A tryptophan marks one end of the binding site on this target, a non-specific serine/threonine protein kinase from Petrosaviidae, possibly just one domain of the protein. From there a largely hydrophobic helical surface runs toward a group of loops. Against it lies a 64-residue minibinder made of two helices and a connecting loop. All structures and binding effects here are computed, not measured, and reflect how a structure prediction model judges the interface.

Target: MKVNVPGIENVTIYSYDELRSATGGFSTANKVGEGGFGSVYRGRLRDGTTVAIKVLSSESRQGVREFLTELTVISGILHENLVRLYGCCVEGTHRILVYNYLENNSLAQTLLGSGRSNIQFDWRTRVKICIGIARGLAFLHEEVQPHIVHRDIKASNILLDKDLTAKISDFGLARLLPANTTHVSTRVAGTM

Starting binder: MEESERELEKEAKRLVKRFLKKAKELHRKGKLYTPEQFKNLVEFFRNFLKDAEEFRKEEEEKRR

Co-folded model of the target and the binder:
């Protein structure tokens, strides 16, 4: 059932139990990342969709704030160079985000990582990744209203799909710049 | 072939320059970046393009 939450559009609300099942009980075998924010797991939903399940720490007000920021920022936008959020789980104290799974992990893990992540990037692929990152950020800065500033661009926050297309991730520190009020449509609409 | 690669490189440099100019404007308007965040953004792109250019030069030396 799709739940309409203010400021959040077309977000699927997942139960905790279905995400637990999708990750084999949040098993370490399915864990693909962790940090101060929490942990990320690979999961498979009942319909066969492979997802990235980001389980956020419930320890701090900062963590809750970052969860809400990421949820509100990315849920309403789609672009080839941005991660795609499918939905979330907010049962009890659980704070979980569900994304499309990206097979080639982060730029940090593939380009800068150990020999076990030894995907060789030729020059063309490197340049296309750079272009993709720039396009995604330009979209956020110029085409999305209100304008979005990511604020945390680094290799670990750039994910790669199966075609090595760059996807900007981790919007927990993003900020919104209010729309230009000198082009105020509301004033015009107010007088009509 | 090599012309298409030069166009790709020119596009990348142009897009990065345009993006960083816009990011600087947004920083001034809303002070939405800390100085470190903005520096890291600039350095991210600079280093990425530098590494790509060095890789290209090594590939060209191998062909001749």
């Amino acid at each position: 059932m799709k739940v309409n939450v203010p400021g959040i559009e077309n977000v699927t609300i997942y139960s905790y139990d279905e995400l637990r099942s999708a990750t084999g009980g949040f098993s370490t075998a399915n864990k693909v990342g962790e940090g101060g924010f929490g942990s990320v797991y690979r999961g498979r939903l009942r319909d066969g969709t492979t997802v990235a399940i980001k389980v956020l720490s419930s320890e701090s007000r900062q963590g809750v704030r970052e969860f809400l920021t990421e949820l509100t920022v990315i849920s309403g936008i789609l672009h080839e160079n941005l991660v795609r959020l499918y939905g979330c789980c907010v049962e009890g104290t659980h704070r979980i985000l569900v994304y499309n799974y990206l097979e080639n992990n982060s730029l940090a893990q593939t380009l800068l990582g150990s020999g076990r992540s030894n995907i060789q990037f030729d020059w063309r692929t490197r340049v296309k990744i750079c272009i993709g990152i720039a396009r995604g950020l330009a979209f956020l800065h110029e085409e999305v209203q209100p304008h979005i500033v990511h604020r945390d661009i680094k290799a670990s926050n750039i994910l790669l799909d199966k075609d090595l297309t760059a996807k900007i991730s981790d919007f927990g520190l993003a900020r919104l710049l209010p729309a230009n009020t000198t082009h105020v449509s509301t004033r015009v609409a107010g007088t009509m | 072939m090599e012309e298409s690669e030069r166009e790709l490189e020119k596009e990348a440099k142009r897009l990065v320059k345009r993006f960083l100019k816009k990011a600087k404007e947004l920083h001034r308007k809303g002070k939405l970046y800390t100085p470190e965040q903005f520096k890291n953004l600039v350095e991210f792109f600079r280093n990425f393009l530098k590494d790509a250019e060095e890789f290209r030069k090594e590939e060209e030396e191998k062909r001749r």

Residues numbered above 100 belong to the target, and the rest to the binder. Each mutant is built on the best design so far, the template, and compared with it.

We begin with Leu8→Asn/Arg18→Lys/Phe19→Lys/Ala52→Ser. In the first helix, Leu8 rests on Val127 and Ile131, Arg18 forms a salt bridge with Glu142, and Phe19 lies against Leu137 and His141. In the second, Ala52 touches Arg126. The mutant ranks far worse, and the model cannot place it with confidence. Putting polar groups where hydrophobic side chains met the target is a plausible cause.

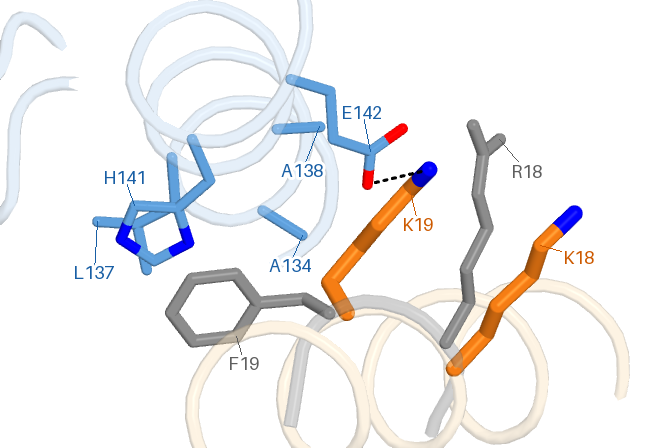
Phe19→Lys and Arg18→Lys near target Leu137, His141 and Glu142, with old side chains gray, new ones orange and target residues blue. The close-ups each come from a single predicted structure, whose polar contacts are dashed; the discussion ignores those that don't recur across predictions.

In Ser4→Phe/Lys22→Gln/Leu32→Trp/Gln37→Tyr, the outgoing Ser4 grazes Arg124, Lys22 leans on Glu142, and Gln37 meets Arg151. Leu32, in the loop, nestles among Val149, Arg175 and Leu177, and its backbone hydrogen-bonds to Arg151. Binding is predicted to be much weaker. No reliable arrangement emerges, perhaps because the new rings, especially the one in the loop, need more room than there is.

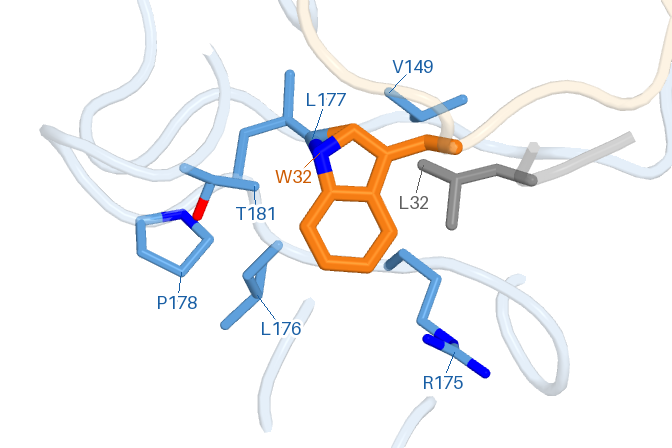
Leu32→Trp beside target Val149, Arg175 and Leu177.

Ala23→Ser/Gln37→Glu/Arg56→Phe alters a faint contact with His141, the contact with Arg151, and the arginine lying against Trp123, respectively. By the model, this mutant is far less likely to bind. Glutamate beside an arginine and phenylalanine beside a tryptophan both sound reasonable, and with no dependable structure the loss goes unexplained.

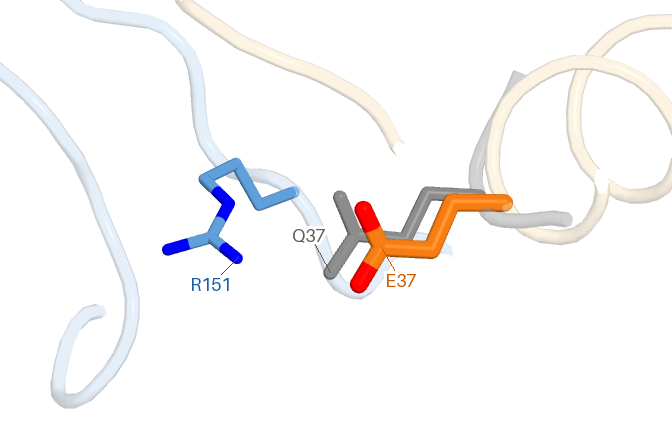
Gln37→Glu next to target Arg151.

Lys22→Ser shortens the side chain that leans on Glu142. The mutant is predicted to bind more tightly and becomes the template. Ser22 hydrogen-bonds to His141, and farther along the helix Leu8 picks up Arg124. Since this change comes alone, it earns the credit. A short hydroxyl side chain seems to suit this spot better than a long, flexible lysine, despite the acid nearby.

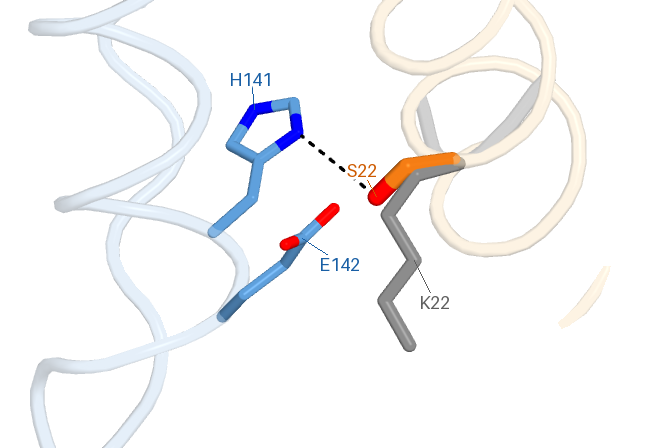
Lys22→Ser beside target His141 and Glu142.

Gln37→Asp/Phe44→Trp/Asp51→Tyr/Arg56→Tyr reworks the second helix. Phe44 fits among Ile133, Ile153, Lys154 and Ala155, Asp51 just brushes Arg126, and Gln37 and Arg56 contact Arg151 and Trp123. The result is a far poorer predicted binder, with no trustworthy position on the target. Tryptophan may overfill the space around Phe44, though the other changes could contribute.

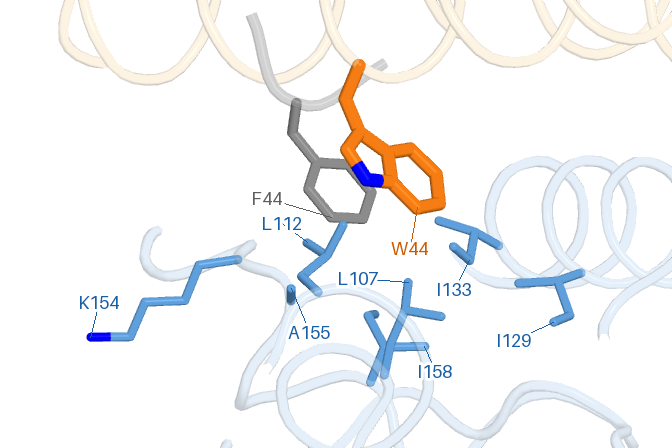
Phe44→Trp among target Leu107, Ile133, Lys154 and Ala155.

Next comes Glu11→Asp/Phe19→Trp/Ser22→Tyr/Lys29→Val. Glu11 touches Ile131 and pairs with Arg135, Phe19 and Ser22 both meet His141, and Lys29 reaches Leu177. The set is predicted to destabilize the complex severely, and the model settles on no convincing fit. Large rings one helical turn apart might crowd each other and His141.

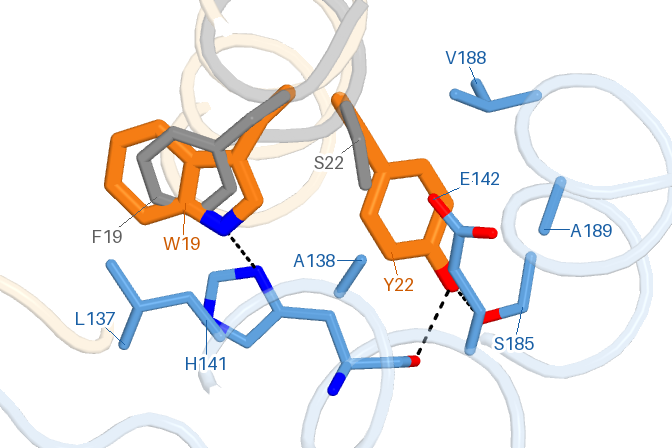
Ser22→Tyr and Phe19→Trp around target Leu137, His141 and Glu142.

Lys31→Gly/Leu32→Ala/Ala52→Ile involves both the loop and the second helix. Lys31 has no consistent partner, Leu32 sits among Val149, Arg175 and Leu177, and Ala52 only skims Trp123, Arg126 and Val127. This mutant ranks better and takes over as the template.

Ile52 now presses against those same helix residues and Cys130, apparently filling space that alanine left empty. The Gly31 backbone hydrogen-bonds to Arg175, perhaps helped by glycine's flexibility. Ala32 keeps Val149 and Leu177 but loses the backbone bond to Arg151, and Ser22 switches its hydrogen bond to Glu142. The loop and helix changes arrive together, so neither can claim the gain.

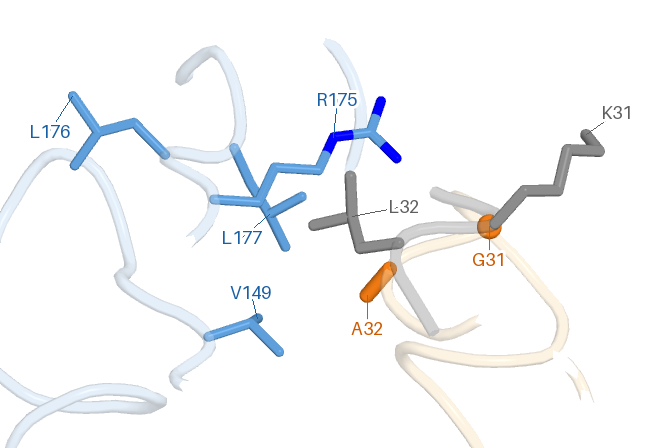
Leu32→Ala and Lys31→Gly near target Val149, Arg175 and Leu177.

Arg18→Pro/Lys29→Val/Phe44→Ala replaces the salt-bridge partner of Glu142, a lysine now touching Thr182, and the ring lodged against Ile133, Ile153 and Lys154. Predicted binding weakens drastically, leaving no credible model of the complex. Proline tends to disrupt a helix, and alanine would leave a hollow where the ring was. Either could be enough.

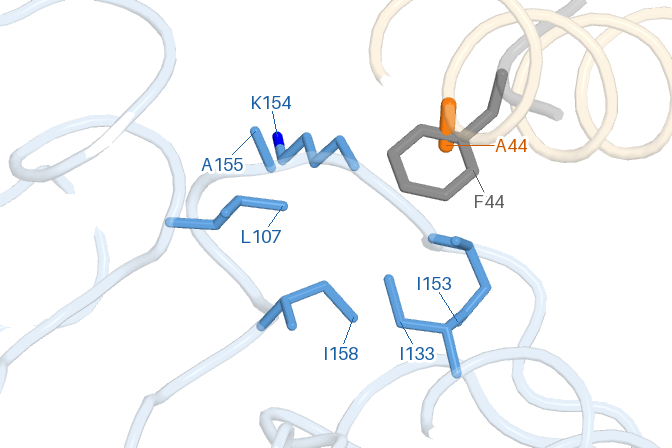
Phe44→Ala facing target Ile133, Ile153 and Lys154.

Lys29→His changes only the residue touching Thr182. It ranks about the same, so the template stays. Histidine makes the same contact, which suggests that lysine's charge matters little here.

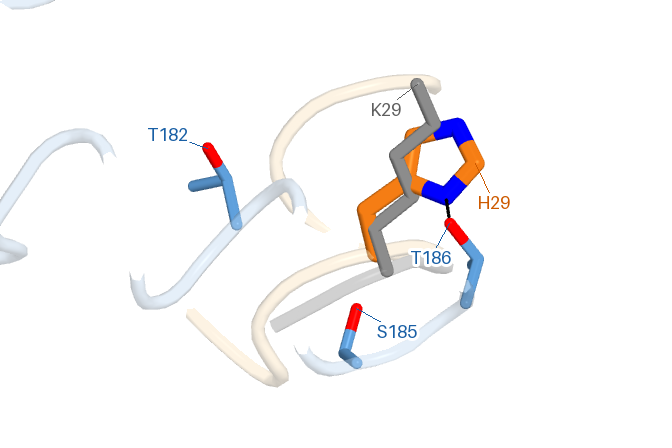
Lys29→His near target Thr182.

In Glu5→Val/Leu8→Pro/Ala32→Ser/Leu41→Phe, the original Glu5 lies on Trp123 and pairs with Arg124, while Leu8 covers Val127, Lys128 and Ile131. Ala32 meets Val149 and Leu177, and Leu41 meets Ile153. The model finds this mutant much less likely to bind. Ser32 and Phe41 keep their predecessors' partners, but Val5 loses steady contact, Pro8 hardly reaches the target, and Glu9 and Ile52 let go of Trp123. Although Glu59 gains a hold on that tryptophan, the pattern suggests that proline unsettles the start of the first helix.

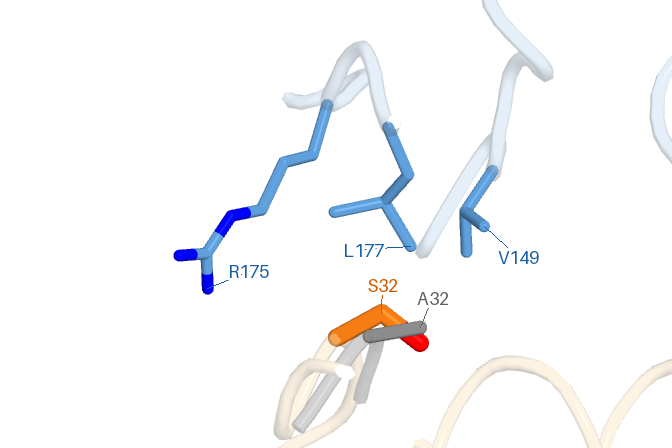
Ala32→Ser beside target Val149, Arg175 and Leu177.

Ser4→Glu/Phe19→Leu/Lys21→Asp/Gly30→Thr spans the first helix. Ser4 and Lys21 make no lasting contact, Phe19 lies on Leu137, Ala138 and His141, and Gly30 grazes Arg175 and Thr182. These changes are predicted to stabilize the complex, and all are carried into the new template.

Glu4 forms a salt bridge with Arg124, Leu19 settles on Ala134 and Leu137, and Thr30 reaches Thr181, while Asp21 stays out of the interface. Ser22 returns to His141 as Tyr33 loses its hydrogen bond there, and the Ala32 backbone regains Arg151. The added charge pair and a more compact hydrophobic residue at 19 are both plausible contributors.

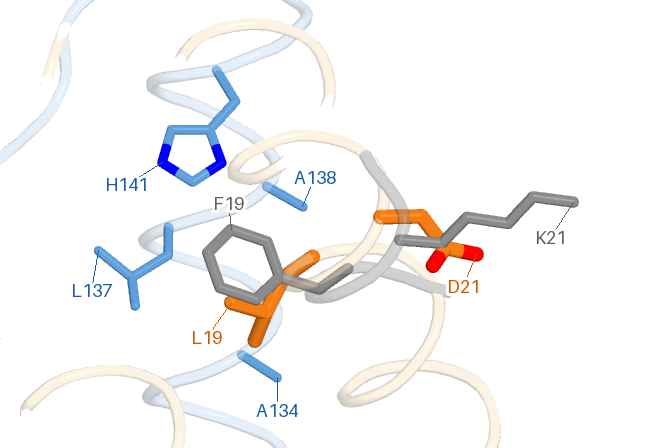
Phe19→Leu and Lys21→Asp, with target Ala134, Leu137, Ala138 and His141.

Glu5→Lys/Leu15→Asn/Tyr33→Phe swaps residues that rest on Trp123, on Ile131 and Arg135, and on Val149 and Arg151, respectively. Predicted binding is essentially unchanged, and the template is kept. Lys5 and Phe33 preserve the old contacts, so the tyrosine hydroxyl looks dispensable in this template. Asn15 gives up hydrophobic packing but hydrogen-bonds to Arg135, which also pairs with Glu11, possibly an even trade.

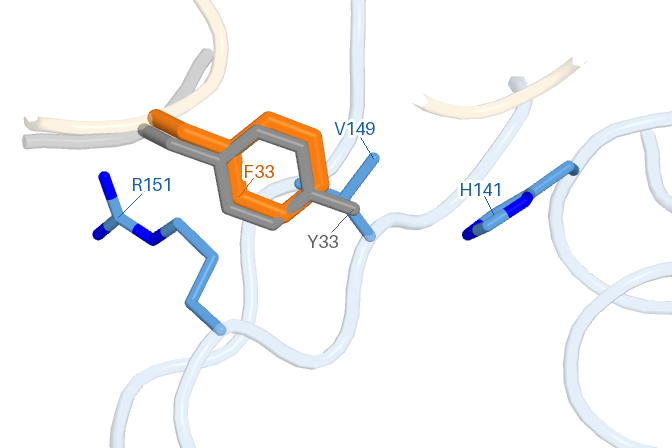
Tyr33→Phe near target His141, Val149 and Arg151.

Leu19→Ile moves the branch point of the side chain lying on Ala134 and Leu137. The mutant is neither a better nor a poorer predicted binder, and leucine stays. Ile19 adds Ala138 and Phe44 gains Ala155, while Phe45 loses Ala134. Either medium-sized aliphatic residue appears to serve.

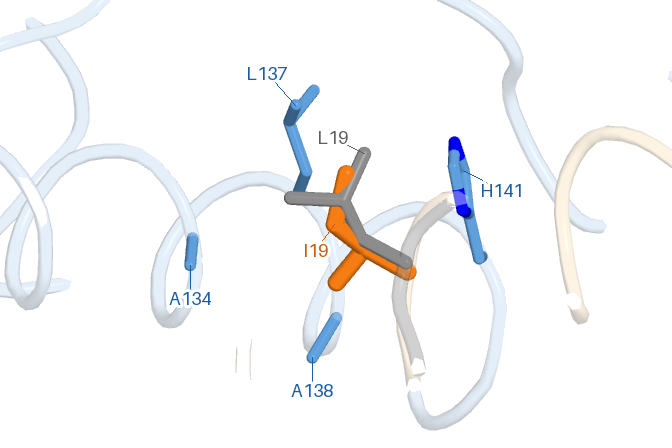
Leu19→Ile against target Ala134, Leu137 and Ala138.

With Glu5→Leu/Glu11→Leu/Phe55→Tyr, the departing residues are Glu5 on Trp123, Glu11 lightly touching Ile131 and Arg135, and Phe55 against Asp122, Trp123 and Arg126. The mutant ranks level with the template and is not adopted. Leu5 covers Trp123 and Arg124, Leu11 meets Ile131, and Tyr55 keeps the ring's contacts while hydrogen-bonding to the Phe121 backbone. The contacts do not explain why these additions bring no gain.

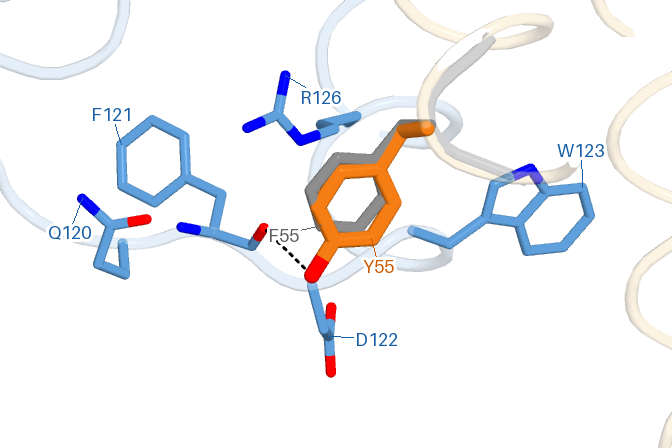
Phe55→Tyr beside target Phe121, Asp122, Trp123 and Arg126.

Glu11→Arg/Leu26→Ile/Gln37→Asn/Phe44→Tyr takes out that same lightly engaged glutamate, along with Leu26, which contacts His141, His147 and Leu177. Gln37 meets Arg151, and Phe44 meets Ile133, Ile153 and Lys154. The mutant is predicted to bind more weakly. Asn37 and Tyr44 keep those partners, Ile26 touches His141 and Val184, and Arg11 finds no steady partner. The Arg18 salt bridge to Glu142 and the Ser22 bond to His141 both vanish. Those losses may matter, as may placing a hydroxyl in hydrophobic surroundings at 44 or a positive charge near Arg135.

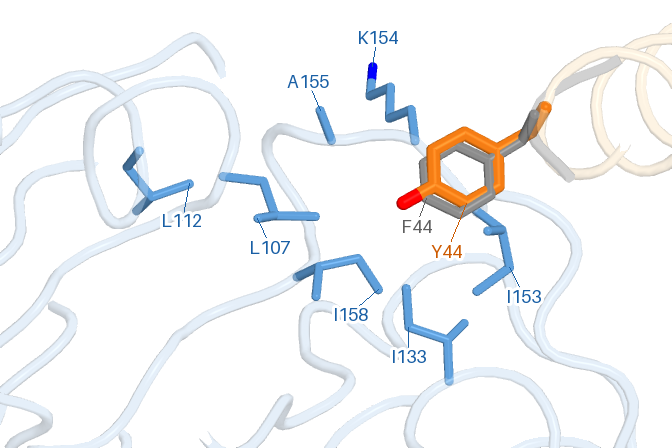
Phe44→Tyr among target Ile133, Ile153 and Lys154.

Glu5→Gln/Leu8→Ile/Leu26→Ile/Glu53→Val revisits Glu5 on Trp123 and Leu26 on His141, His147 and Leu177. Leu8 lies on Arg124, Val127 and Ile131, and Glu53 has no regular contact. By the model, binding is about as likely as before, so the template stands. Gln5 and Ile8 both touch Trp123, Ile26 retains only His141, and Val53 remains unengaged. Ser22 again loses its bond to His141, which suggests that neither this loss nor Ile26 alone explains the previous mutant's decline.

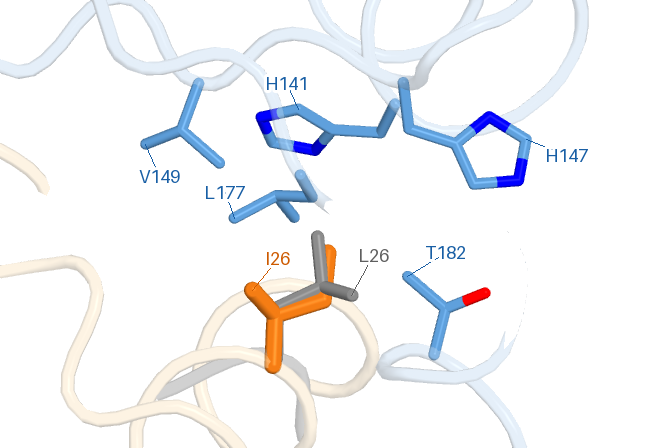
Leu26→Ile near target His141, His147 and Leu177.

Glu9→Val/Leu41→Ile/Ile52→Val replaces Glu9 on Trp123, Leu41 on Ile153, and Ile52, which spans Trp123, Arg126, Val127 and Cys130. This is a poorer predicted binder, and it is set aside. Val9 still touches Trp123, but Ile41 only grazes Ile153, and Val52 falls short of Trp123 and Cys130. Phe48 also loses Ile133, and the Ala32 backbone loses Arg151. Looser packing along the second helix is the likely reason.

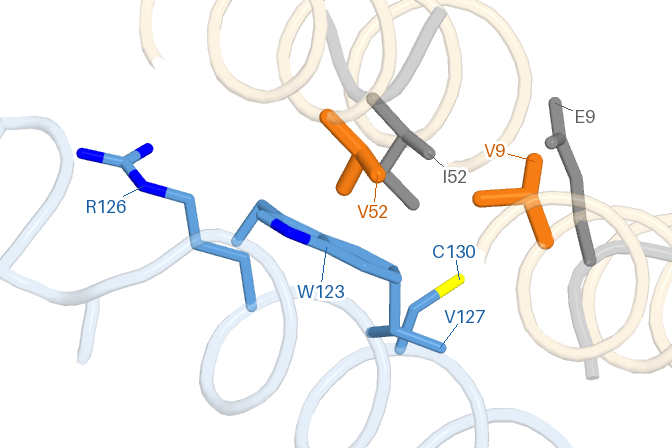
Ile52→Val and Glu9→Val around target Trp123, Arg126, Val127 and Cys130.

The best design overall therefore carries Ser4→Glu/Phe19→Leu/Lys21→Asp/Lys22→Ser/Gly30→Thr/Lys31→Gly/Leu32→Ala/Ala52→Ile. It ranks far better than the starting binder, and the model is confident of its interface.

Best design: MEEEERELEKEAKRLVKRLLDSAKELHRKTGAYTPEQFKNLVEFFRNFLKDIEEFRKEEEEKRR

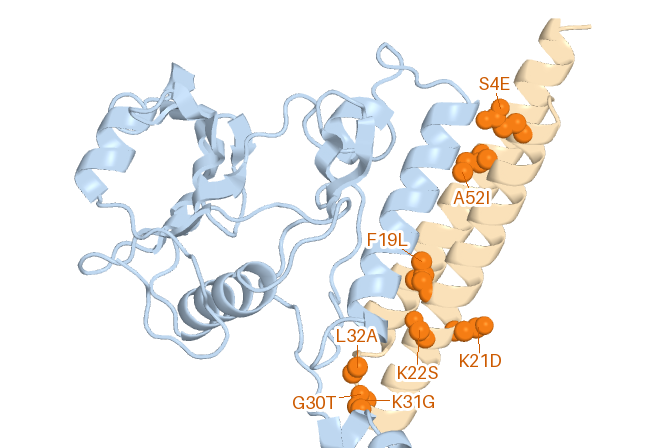
The whole final complex, with the target pale blue, the binder pale orange and side chains that differ from the start as orange spheres.

For this target, the predictions favor a continuous hydrophobic face on the binder's second helix. Leu41 covers Ile153, and Phe44, Phe45 and Phe48 gather around Ile133, with the latter two also reaching Cys130. Position 52 does best with isoleucine, long enough to span Trp123 and Cys130, and 55 takes phenylalanine or tyrosine beside Trp123. On the first helix, the predictions favor an aliphatic residue at 8, leucine or isoleucine at 19, and serine at 22 near His141. Glu4 and Arg18 supply opposite charges for Arg124 and Glu142. The loop does well with small residues at 31 and 32, whose backbone bonds to Arg175 and Arg151, followed by an aromatic ring at 33.

The same predictions argue against proline within the first helix, lysine at 19, and large rings at 22 or 32. Tryptophan at 19 and every replacement tried for Phe44 or Gln37 also appear only in mutants that rank worse. Each of these came with other changes, so they are cautions rather than isolated effects, but together they favor side chains sized to the available space on intact helices.